The binder, a nanobody (VHH), covers a patch of helices and a short connecting loop on a HEPN domain-containing protein from unclassified candidate division NC10. This surface mixes aromatic and aliphatic side chains with charged ones.

Target sequence, which may be one domain of the protein: MKDSPGEARRWFDEAGSDLAFARIGHREGFHSKVCFLCQQAAEKALKALAYGDGERYVTGHSLQDLVDRLVSRHPSLESLRDLCRLLDQYYVPTRYPNALPGGVPHRSYTEGQAREAISGCEQVMLAVRDELRRMHIAVE

Starting nanobody: DVQLQASGGGSVQAGGSLRLSCVASQNLSDDYSLGWYRQVPGSQRERVALIWKGSTLYAGSVEGRFTISRDNAKNSIYLQMNNLKPEDSAVYYCRARESREYWGQGTQVTVSS

Backbone model:
């Protein structure tokens, strides 16, 4: 007996925790880490929605791919595509700089980019929250 | 008010290690973000490390070499500093922040070539 609402709540709670830490990190000047945390939080929120739909093994790190698999059941997510493309940039750069000479330091992303990432993540989380609540899955 | 007492600084050769300690005058809830900052005379205080509810962040210049940790039983936070470099020389300050922020008095770290 799979507990889809419970799984969705757990993933959404973790997304909320990552966003809270991103806000603290932004205040303290860790802007590149903030951008990465926001991508992670949005990923967990979209996975929470997929688990809420009853999916069992939601994998992957691309927000665009997650939106693609969710929009037929959740048309309101269509408006998030550009935002998800933006946030996906933050996942890929943290992986690829380790493979290149000279690397990308913490200072690669600006305070403004971190602020945009937080705002974008907040929009993703609000959209997911609304969808989960329409499905009668109680989330904060 | 929270009072923070920093200690553990000293002189060390490059490549060496130090562990800084910061003791709070009272137990701090998990809602506090706790951190270490450092300052070279004539420069702005710069962030080094942050811990909040078990999650950590580091400045790029120290990542992989420094570790922040917290011991709630002792009302303490620590900064383990390994593979020290001359550019790590500074006064190190601990900080606790929720709605208000509190700073320790600082402890001097000097790394010689």
């Amino acid at each position: 007996m799979k507990d889809s609402p419970g799984e969705a709540r757990r993933w959404f709670d973790e997304a909320g925790s990552d966003l809270a830490f991103a806000r603290i990190g932004h205040r303290e000047g860790f802007h590149s880490k903030v951008c990465f945390l926001c991508q992670q939080a949005a990923e967990k929120a979209l996975k929470a929605l997929a688990y809420g739909d009853g999916e069992r093994y939601v994998t992957g790190h691309s927000l665009q791919d997650l939106v693609d698999r969710l929009v037929s059941r959740h048309p309101s997510l269509e408006s998030l595509r550009d935002l998800c493309r933006l946030l996906d940039q933050y996942y890929v750069p943290t992986r690829y700089p380790n493979a290149l000479p000279g690397g990308v330091p913490h200072r690669s992303y600006t305070e403004g980019q971190a602020r945009e990432a937080i705002s974008g993540c907040e929009q993703v989380m609000l959209a997911v929250r609304d969808e989960l609540r329409r499905m009668h899955i109680a989330v904060e | 008010d929270v009072q923070l007492q920093a200690s553990g600084g000293g002189s060390v050769q490059a490549g060496g290690s130090l562990r800084l300690s910061c003791v709070a005058s009272q137990n701090l809830s998990d809602d506090y973000s706790l951190g270490w900052y450092r300052q070279v005379p004539g420069s702005q205080r710069e962030r080094v490390a942050l811990i909040w509810k078990g999650s950590t962040l580091y400045a790029g210049s120290v990542e992989g070499r420094f570790t922040i940790s917290r011991d709630n039983a002792k009302n303490s936070i620590y900064l383990q500093m390994n593979n020290l470099k001359p550019e790590d020389s500074a006064v190190y300050y601990c900080r606790a922040r929720e709605s208000r922020e509190y700073w320790g008095q600082g402890t001097q770290v000097t790394v010689s070539s």

Residues are numbered sequentially along each chain, not by an antibody scheme. Every structure is predicted, and every effect comes from comparing computed interfaces rather than from measurement.

At the outset, the binder's CDR2 lies across target Phe21, Ile24 and Phe30, while its CDR3 meets target Arg27 and Glu28. From the binder's framework, Tyr37 hydrogen-bonds to target Glu28, Arg47 hydrogen-bonds to the backbone of target Gly29, and Glu63 pairs with target Lys33. All mutations are in the binder, and each variant is made from and compared with the running best, initially the starting design.

Variant 1 changes Leu50 to Lys, Trp52 to Tyr and Ser55 to Lys. Leu50 rests against target Glu28 and Phe30, Trp52 covers target Ala20, Phe21 and Ile24, and Ser55 also meets Phe21. The variant ranks far worse. No reliable placement emerges for it, but bringing charges to a largely nonpolar patch while shrinking the ring that covers it is plausibly costly.

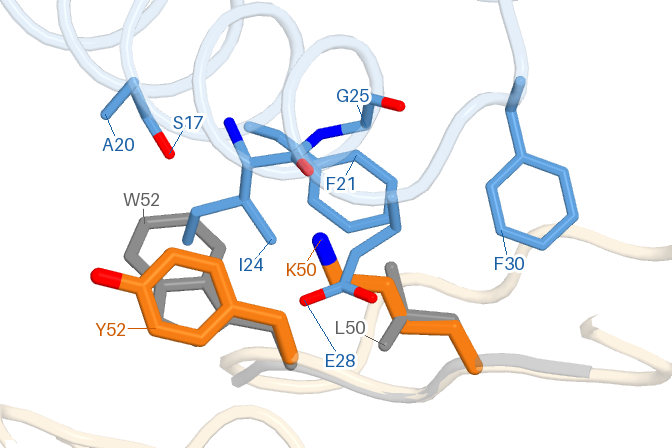
Trp52 to Tyr and Leu50 to Lys, overlaid on the earlier pose near target Phe21, Ile24, Glu28 and Phe30, with old side chains gray, new ones orange and target residues blue. These views use one predicted model apiece and draw its polar contacts as dashes; a bond that most other predictions lack is treated as absent in the text.

Variant 2 combines Thr56 to Ile, Leu57 to His and Arg97 to Leu. Thr56 grazes target Phe21, Leu57 lies against target Phe21, Phe30 and Lys33, and Arg97 forms a salt bridge with target Glu28 while leaning on the like-charged Arg27. The calculation strongly disfavors the combination and leaves its binding geometry uncertain. Leucine cannot keep the salt bridge, and histidine may be too polar for a site between phenylalanines.

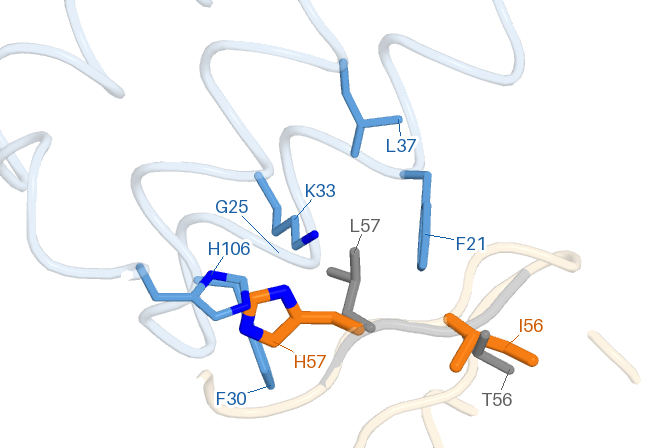
Leu57 to His and Thr56 to Ile, overlaid on the earlier pose beside target Phe21, Phe30 and Lys33.

In variant 3, Trp52 to Phe replaces the indole over target Ala20, Phe21 and Ile24, and Thr56 to Phe alters a residue at the fringe of Phe21. The result is a large predicted loss, with no dependable model of the complex. A phenyl ring may cover too little of the helix, although the added bulk at position 56 could contribute.

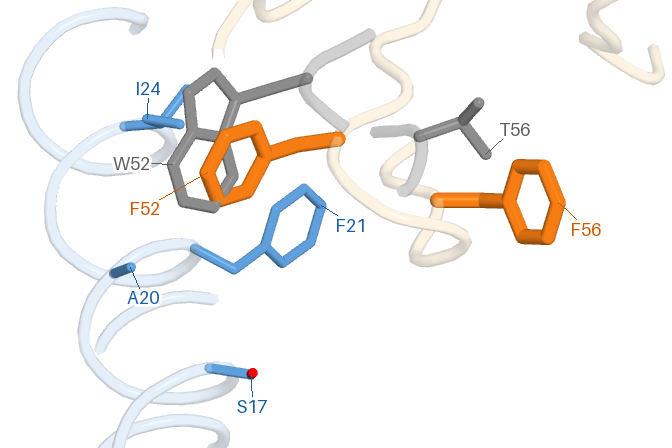
Trp52 to Phe and Thr56 to Phe, with target Ser17, Ala20, Phe21 and Ile24.

Variant 4 carries Tyr58 to Val and Arg95 to Trp. Tyr58 only brushes target Phe30, whereas Arg95 forms a salt bridge with target Glu28. This variant ranks better and becomes the running best. Trp95 lies against Glu28, Val58 lightly contacts target Lys33, and binder Leu50 now reaches target Phe21, although binder Tyr37 loses its hydrogen bond to Glu28. Added packing may outweigh the lost polar contacts, or the valine may be compensating for a costly tryptophan.

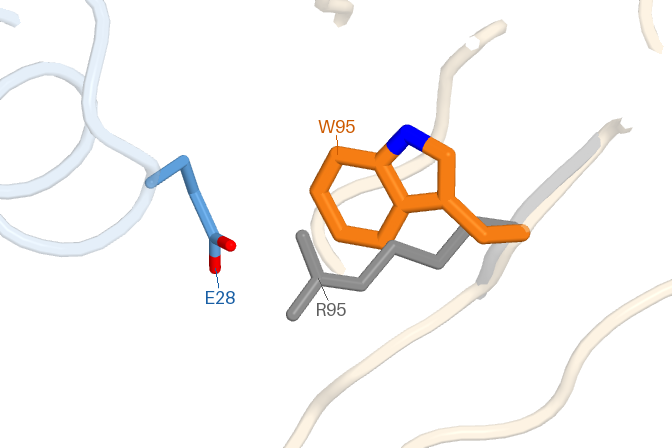
Arg95 to Trp beside target Glu28, with the old binder superimposed on the new pose.

Variant 5 introduces Ser33 to Tyr and Ser55 to Asn, along with the reversion Trp95 to Arg. Ser33, in CDR1, hydrogen-bonds to target Arg27 and Glu28, Ser55 contacts target Phe21, and Trp95 rests on Glu28. The set is predicted to strengthen binding and is carried forward, together with Val58.

Tyr33 packs against target Ile24 and Glu28 and hydrogen-bonds to the latter, while Asn55 stays on Phe21. The Arg95 salt bridge and the Tyr37 hydrogen bond to Glu28 return, and binder Leu50 leaves Phe21. Tyrosine seems suited to this boundary, offering a ring to the isoleucine and a hydroxyl to the carboxylate, but its share of the gain is not isolated.

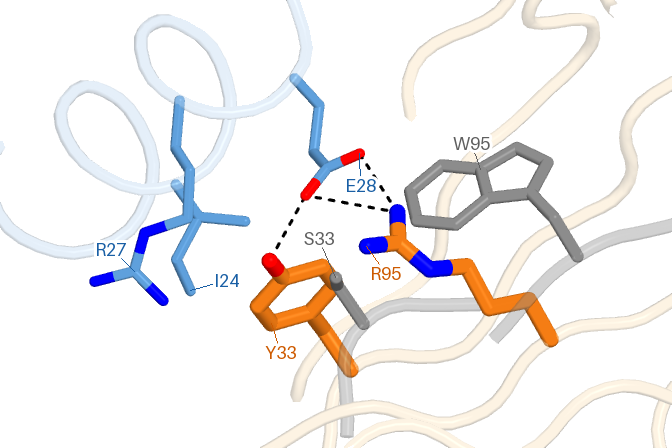
Ser33 to Tyr and Trp95 to Arg, with target Ile24, Arg27 and Glu28.

Variant 6 changes Tyr33 to Lys, Asn55 to Gln and Arg97 to Lys. The outgoing tyrosine engages target Ile24 and Glu28, the asparagine meets target Phe21, and the arginine pairs with Glu28. The variant is disfavored by the calculation. Gln55 keeps Phe21 and adds hydrogen bonds to the side chain and backbone of target Ser17, but Lys33 retains only Ile24 and Lys97 finds no lasting partner. The lost contacts with Glu28 probably dominate, suggesting that positive charge alone is not enough.

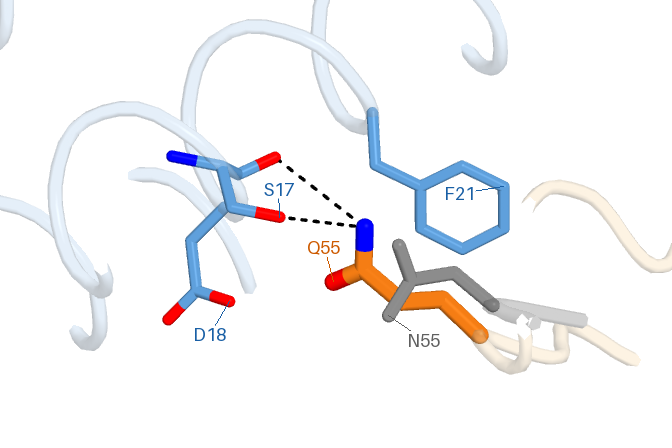
Asn55 to Gln, with target Ser17, Asp18 and Phe21.

Variant 7 pairs Leu50 to His, at a position against target Glu28 and Phe30, with Thr56 to Met, at the edge of target Phe21. It ranks far worse, and its contacts cannot be assigned with confidence. Since Thr56 is peripheral, the likelier cause is a rigid, polar imidazole in the space that leucine fills.

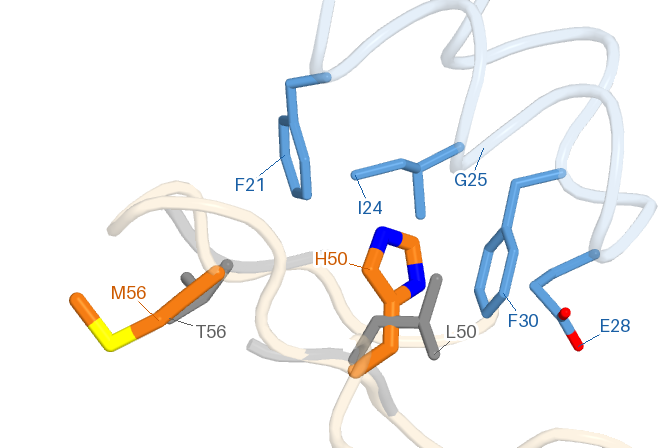
Leu50 to His and Thr56 to Met, overlaid on the earlier pose near target Phe21, Glu28 and Phe30.

Variant 8 comprises Tyr33 to Trp, Leu50 to Met and Arg95 to Met. Each original residue contacts target Glu28, with Tyr33 also on target Ile24 and Leu50 on target Phe30. Binding is predicted to weaken greatly, and no clear pose results. Removing both the tyrosine hydroxyl and the arginine charge would leave the carboxylate short of polar partners, which may account for the loss.

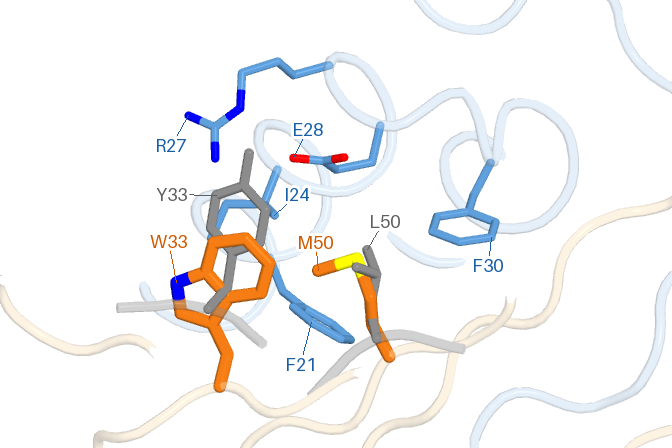
Tyr33 to Trp and Leu50 to Met, with target Ile24, Glu28 and Phe30.

In variant 9, the mutations are Trp52 to Ala and Asn55 to Met. Both original side chains lie on target Phe21, and the tryptophan extends over target Ala20 and Ile24. The pair is strongly disfavored by the calculation. The nanobody cannot be placed reliably, perhaps because a methyl group supplies so little of the indole's nonpolar surface.

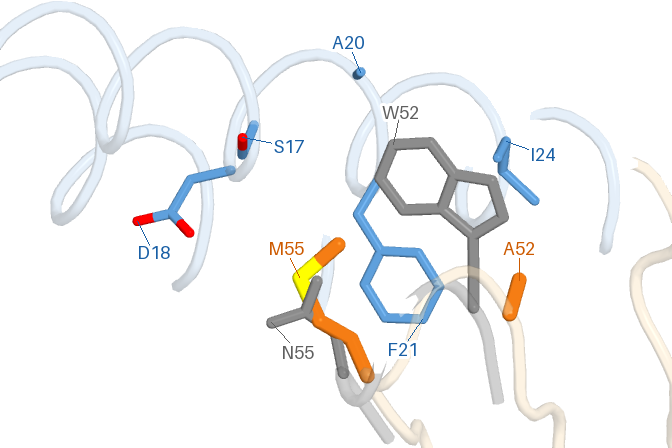
Trp52 to Ala and Asn55 to Met, with target Ala20, Phe21 and Ile24.

Variant 10 changes Ala59 to Arg and Arg97 to His. Ala59 skims target Phe30, and Arg97 bridges to target Glu28 close to Arg27. A large predicted loss follows. Arg59 remains marginal at Phe30, and His97 makes only glancing contact with Arg27 and Glu28. Histidine is shorter than arginine and mostly neutral, so the missing salt bridge is a reasonable explanation.

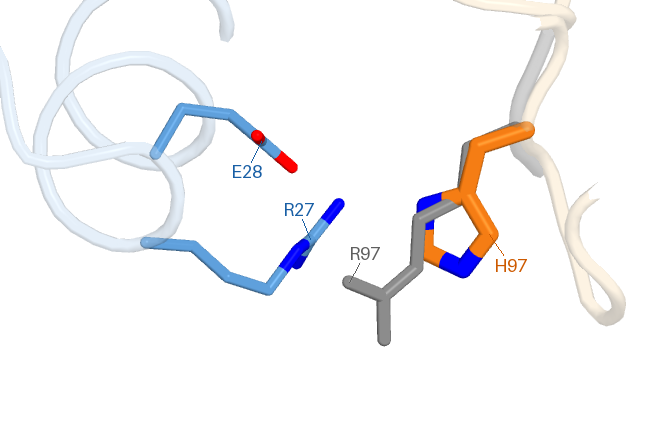
Arg97 to His, with target Arg27 and Glu28.

Variant 11 tests Tyr33 to His and Arg97 to Phe, replacing the ring on target Ile24 and Glu28 and an ionic partner of that glutamate. It ranks far below the running best. His33 preserves the Ile24 contact and the hydrogen bond but no longer packs against Glu28, and Phe97 scarcely reaches target Arg27. Binder Leu50 gains target Phe21, apparently too little to offset the looser hold on Glu28.

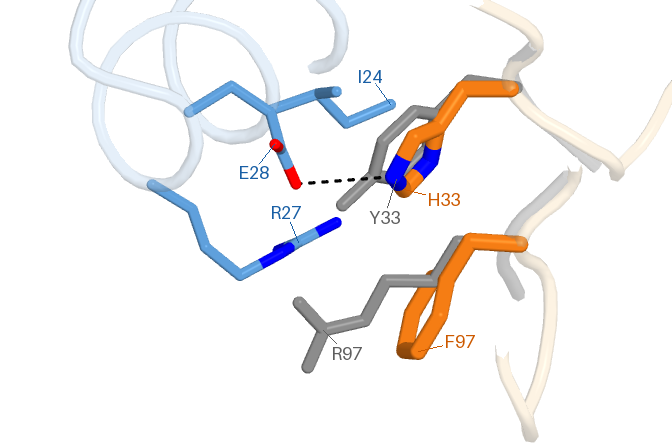
Tyr33 to His and Arg97 to Phe, with target Ile24, Arg27 and Glu28.

Variant 12 joins Trp52 to Tyr with the reversions Tyr33 to Ser and Val58 to Tyr. Beforehand, Trp52 spans target Ala20, Phe21 and Ile24, Tyr33 meets target Ile24 and Glu28, and Val58 brushes target Phe30 and Lys33. The calculation heavily disfavors this variant, and the nanobody moves on the target. Ser33 hydrogen-bonds to target Arg27 and Glu28 but misses Ile24, Tyr52 gives up Ala20, and Tyr58 stays peripheral. Thinner coverage of the helix is a likely cause.

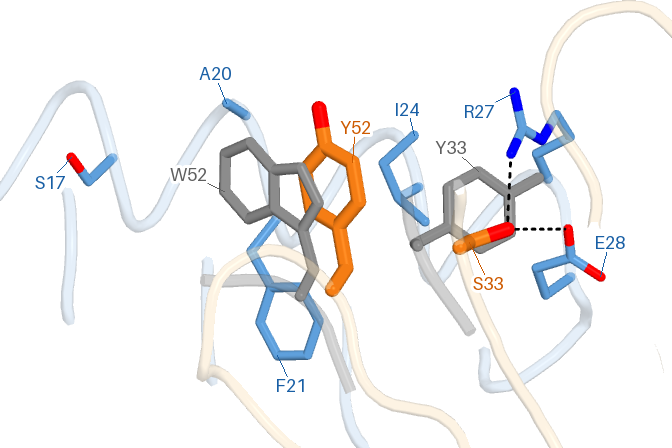
Trp52 to Tyr and Tyr33 to Ser, with target Ala20, Phe21, Ile24, Arg27 and Glu28.

Variant 13 carries Thr56 to Trp and Leu57 to Thr. Thr56 just reaches target Phe21, while Leu57 sits among target Phe21, Phe30, Lys33 and Leu37. The ranking is essentially unchanged, and the mutations are not kept. Trp56 still only grazes Phe21, Thr57 retains all of the leucine's partners except Leu37, and binder Leu50 picks up target Phe21 and Ile24. The small losses and gains in packing may cancel.

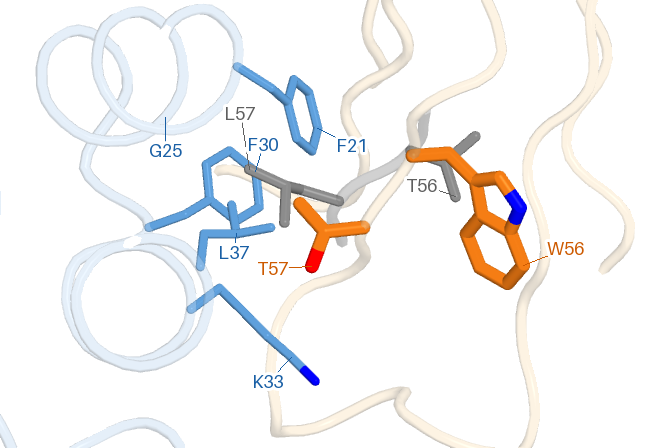
Leu57 to Thr and Thr56 to Trp, with target Phe21, Phe30, Lys33 and Leu37.

Variant 14 changes Leu50 to Tyr, Asn55 to Tyr and Thr56 to Lys. The leucine contacts target Glu28 and Phe30, and the asparagine rests on target Phe21, which the threonine touches lightly. The set is predicted to weaken binding sharply. Without a trustworthy pose the cause is uncertain, but the larger rings may crowd the interface.

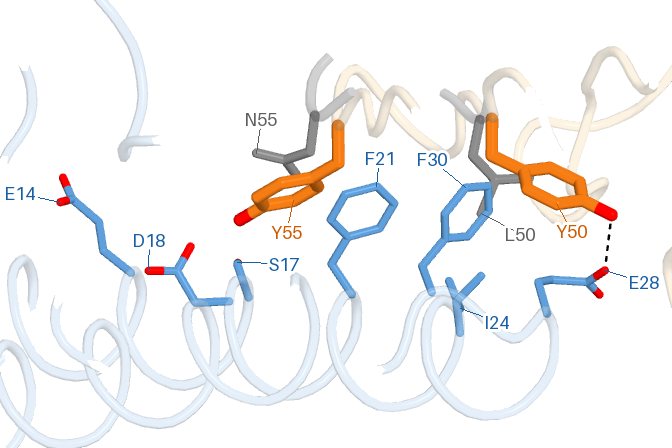
Asn55 to Tyr and Leu50 to Tyr, with target Ser17, Phe21, Glu28 and Phe30.

Variant 15 combines Asp30 to Glu, Asn55 to Gly and Glu98 to Asp. Binder Asp30 has no persistent target contact, Asn55 lies on target Phe21, and Glu98 grazes target Arg27. The variant ranks far worse and yields no convincing complex. The acidic exchanges are conservative and peripheral, so suspicion falls on glycine, which removes a contacting side chain and may loosen CDR2.

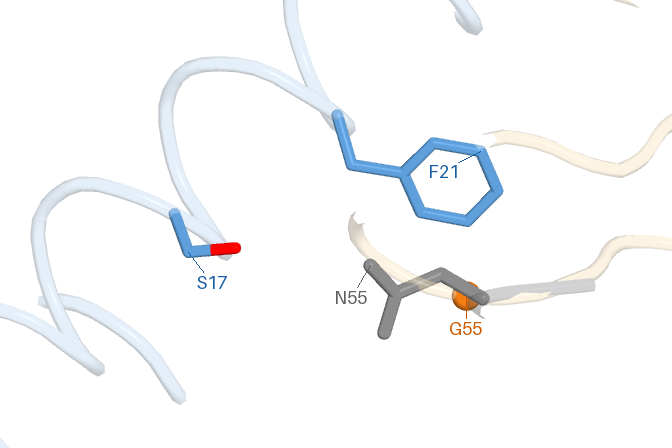
Asn55 to Gly, overlaid on the earlier pose beside target Ser17 and Phe21.

Variant 16 alters CDR3 with Glu98 to Gly and Ser99 to Glu. Glu98 makes slight contact with target Arg27, and Ser99 has no regular partner on the target. The pair is favored by the calculation and becomes the running best. Neither new residue engages the target steadily, although binder Leu50 gains contact with target Phe21. Contacts at the mutated positions do not explain the gain, which may reflect a change in loop conformation.

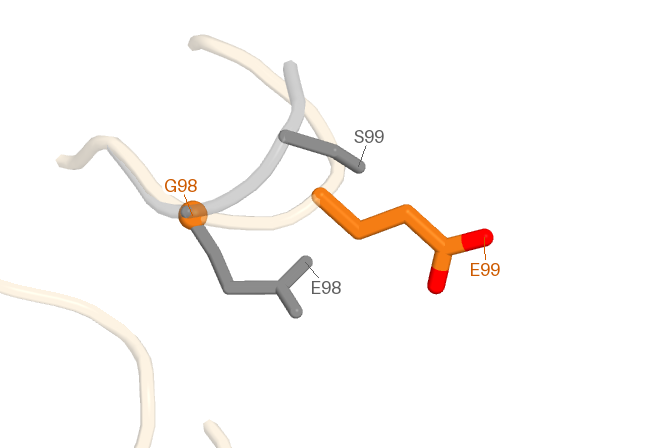
Glu98 to Gly and Ser99 to Glu, with no target residue near enough to be drawn.

In variant 17, Asn55 to Val replaces a residue on target Phe21, and Ala59 to Met one at the margin of target Phe30. The outcome is a large predicted loss. Both new side chains keep the old partners, while binder Leu50 loses Phe21. So small a change in contacts hardly explains the result, though a beta-branched valine might strain the CDR2 turn.

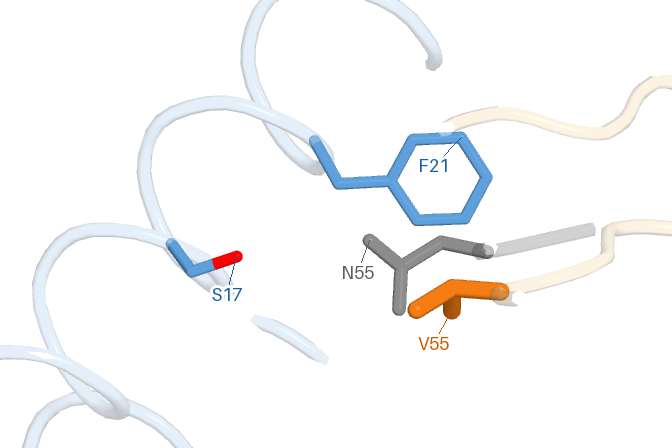
Asn55 to Val, with target Ser17 and Phe21.

Variant 18 introduces Leu50 to Lys, Thr56 to Asn and Arg97 to Lys. Leu50 now packs among target Phe21, Ile24, Glu28 and Phe30, Thr56 skims Phe21, and Arg97 lies along target Arg27 while pairing with Glu28. The variant ranks far worse, with no well-defined pose. Burying a charge at position 50 is a plausible cause, as in variant 1, and variant 6 suggests that Lys97 does not maintain the salt bridge.

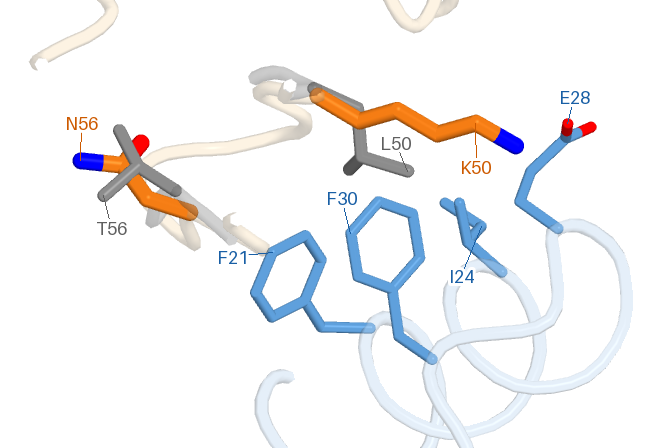
Leu50 to Lys and Thr56 to Asn, overlaid on the earlier pose near target Phe21, Ile24, Glu28 and Phe30.

The best design overall is variant 16: DVQLQASGGGSVQAGGSLRLSCVASQNLSDDYYLGWYRQVPGSQRERVALIWKGNTLVAGSVEGRFTISRDNAKNSIYLQMNNLKPEDSAVYYCRARGEREYWGQGTQVTVSS

It differs from the start by Ser33 to Tyr, Ser55 to Asn, Tyr58 to Val, Glu98 to Gly and Ser99 to Glu. It ranks far better than the starting nanobody, and its interface is predicted with moderate confidence.

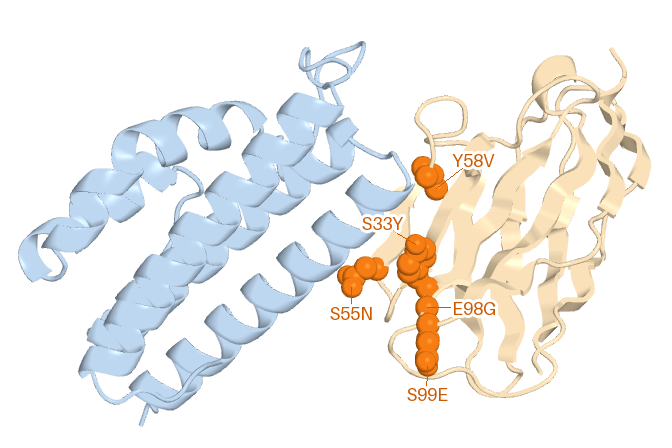
The whole final complex, with the target pale blue, the binder pale orange and side chains that differ from the start shown as orange spheres.

Because every variant bundles mutations, preferences at single positions are inferences. The predictions favor a binder that surrounds target Glu28 with polar partners: tyrosine hydroxyls at binder positions 33 and 37 and arginines at 95 and 97. Every variant that replaces Arg97 ranks worse, even though that arginine sits near the like charge of target Arg27. Position 95 seems less strict, since tryptophan appears there in a favored variant.

Over target Ala20, Phe21, Ile24 and Phe30, the predictions favor close nonpolar packing from binder Trp52, Leu50, Leu57 and the Tyr33 ring, with Asn55 at the edge and threonine tolerated at 57 alongside Trp56. Framework Arg47 and Glu63 complete the modelled interface but, like Tyr37, are untested. On this evidence, the changes to avoid are charged or aromatic residues at binder position 50, anything smaller than tryptophan at 52, replacement of Asn55 or enlargement of Ala59, and mutations at 33 or 97 that withdraw a partner from target Glu28.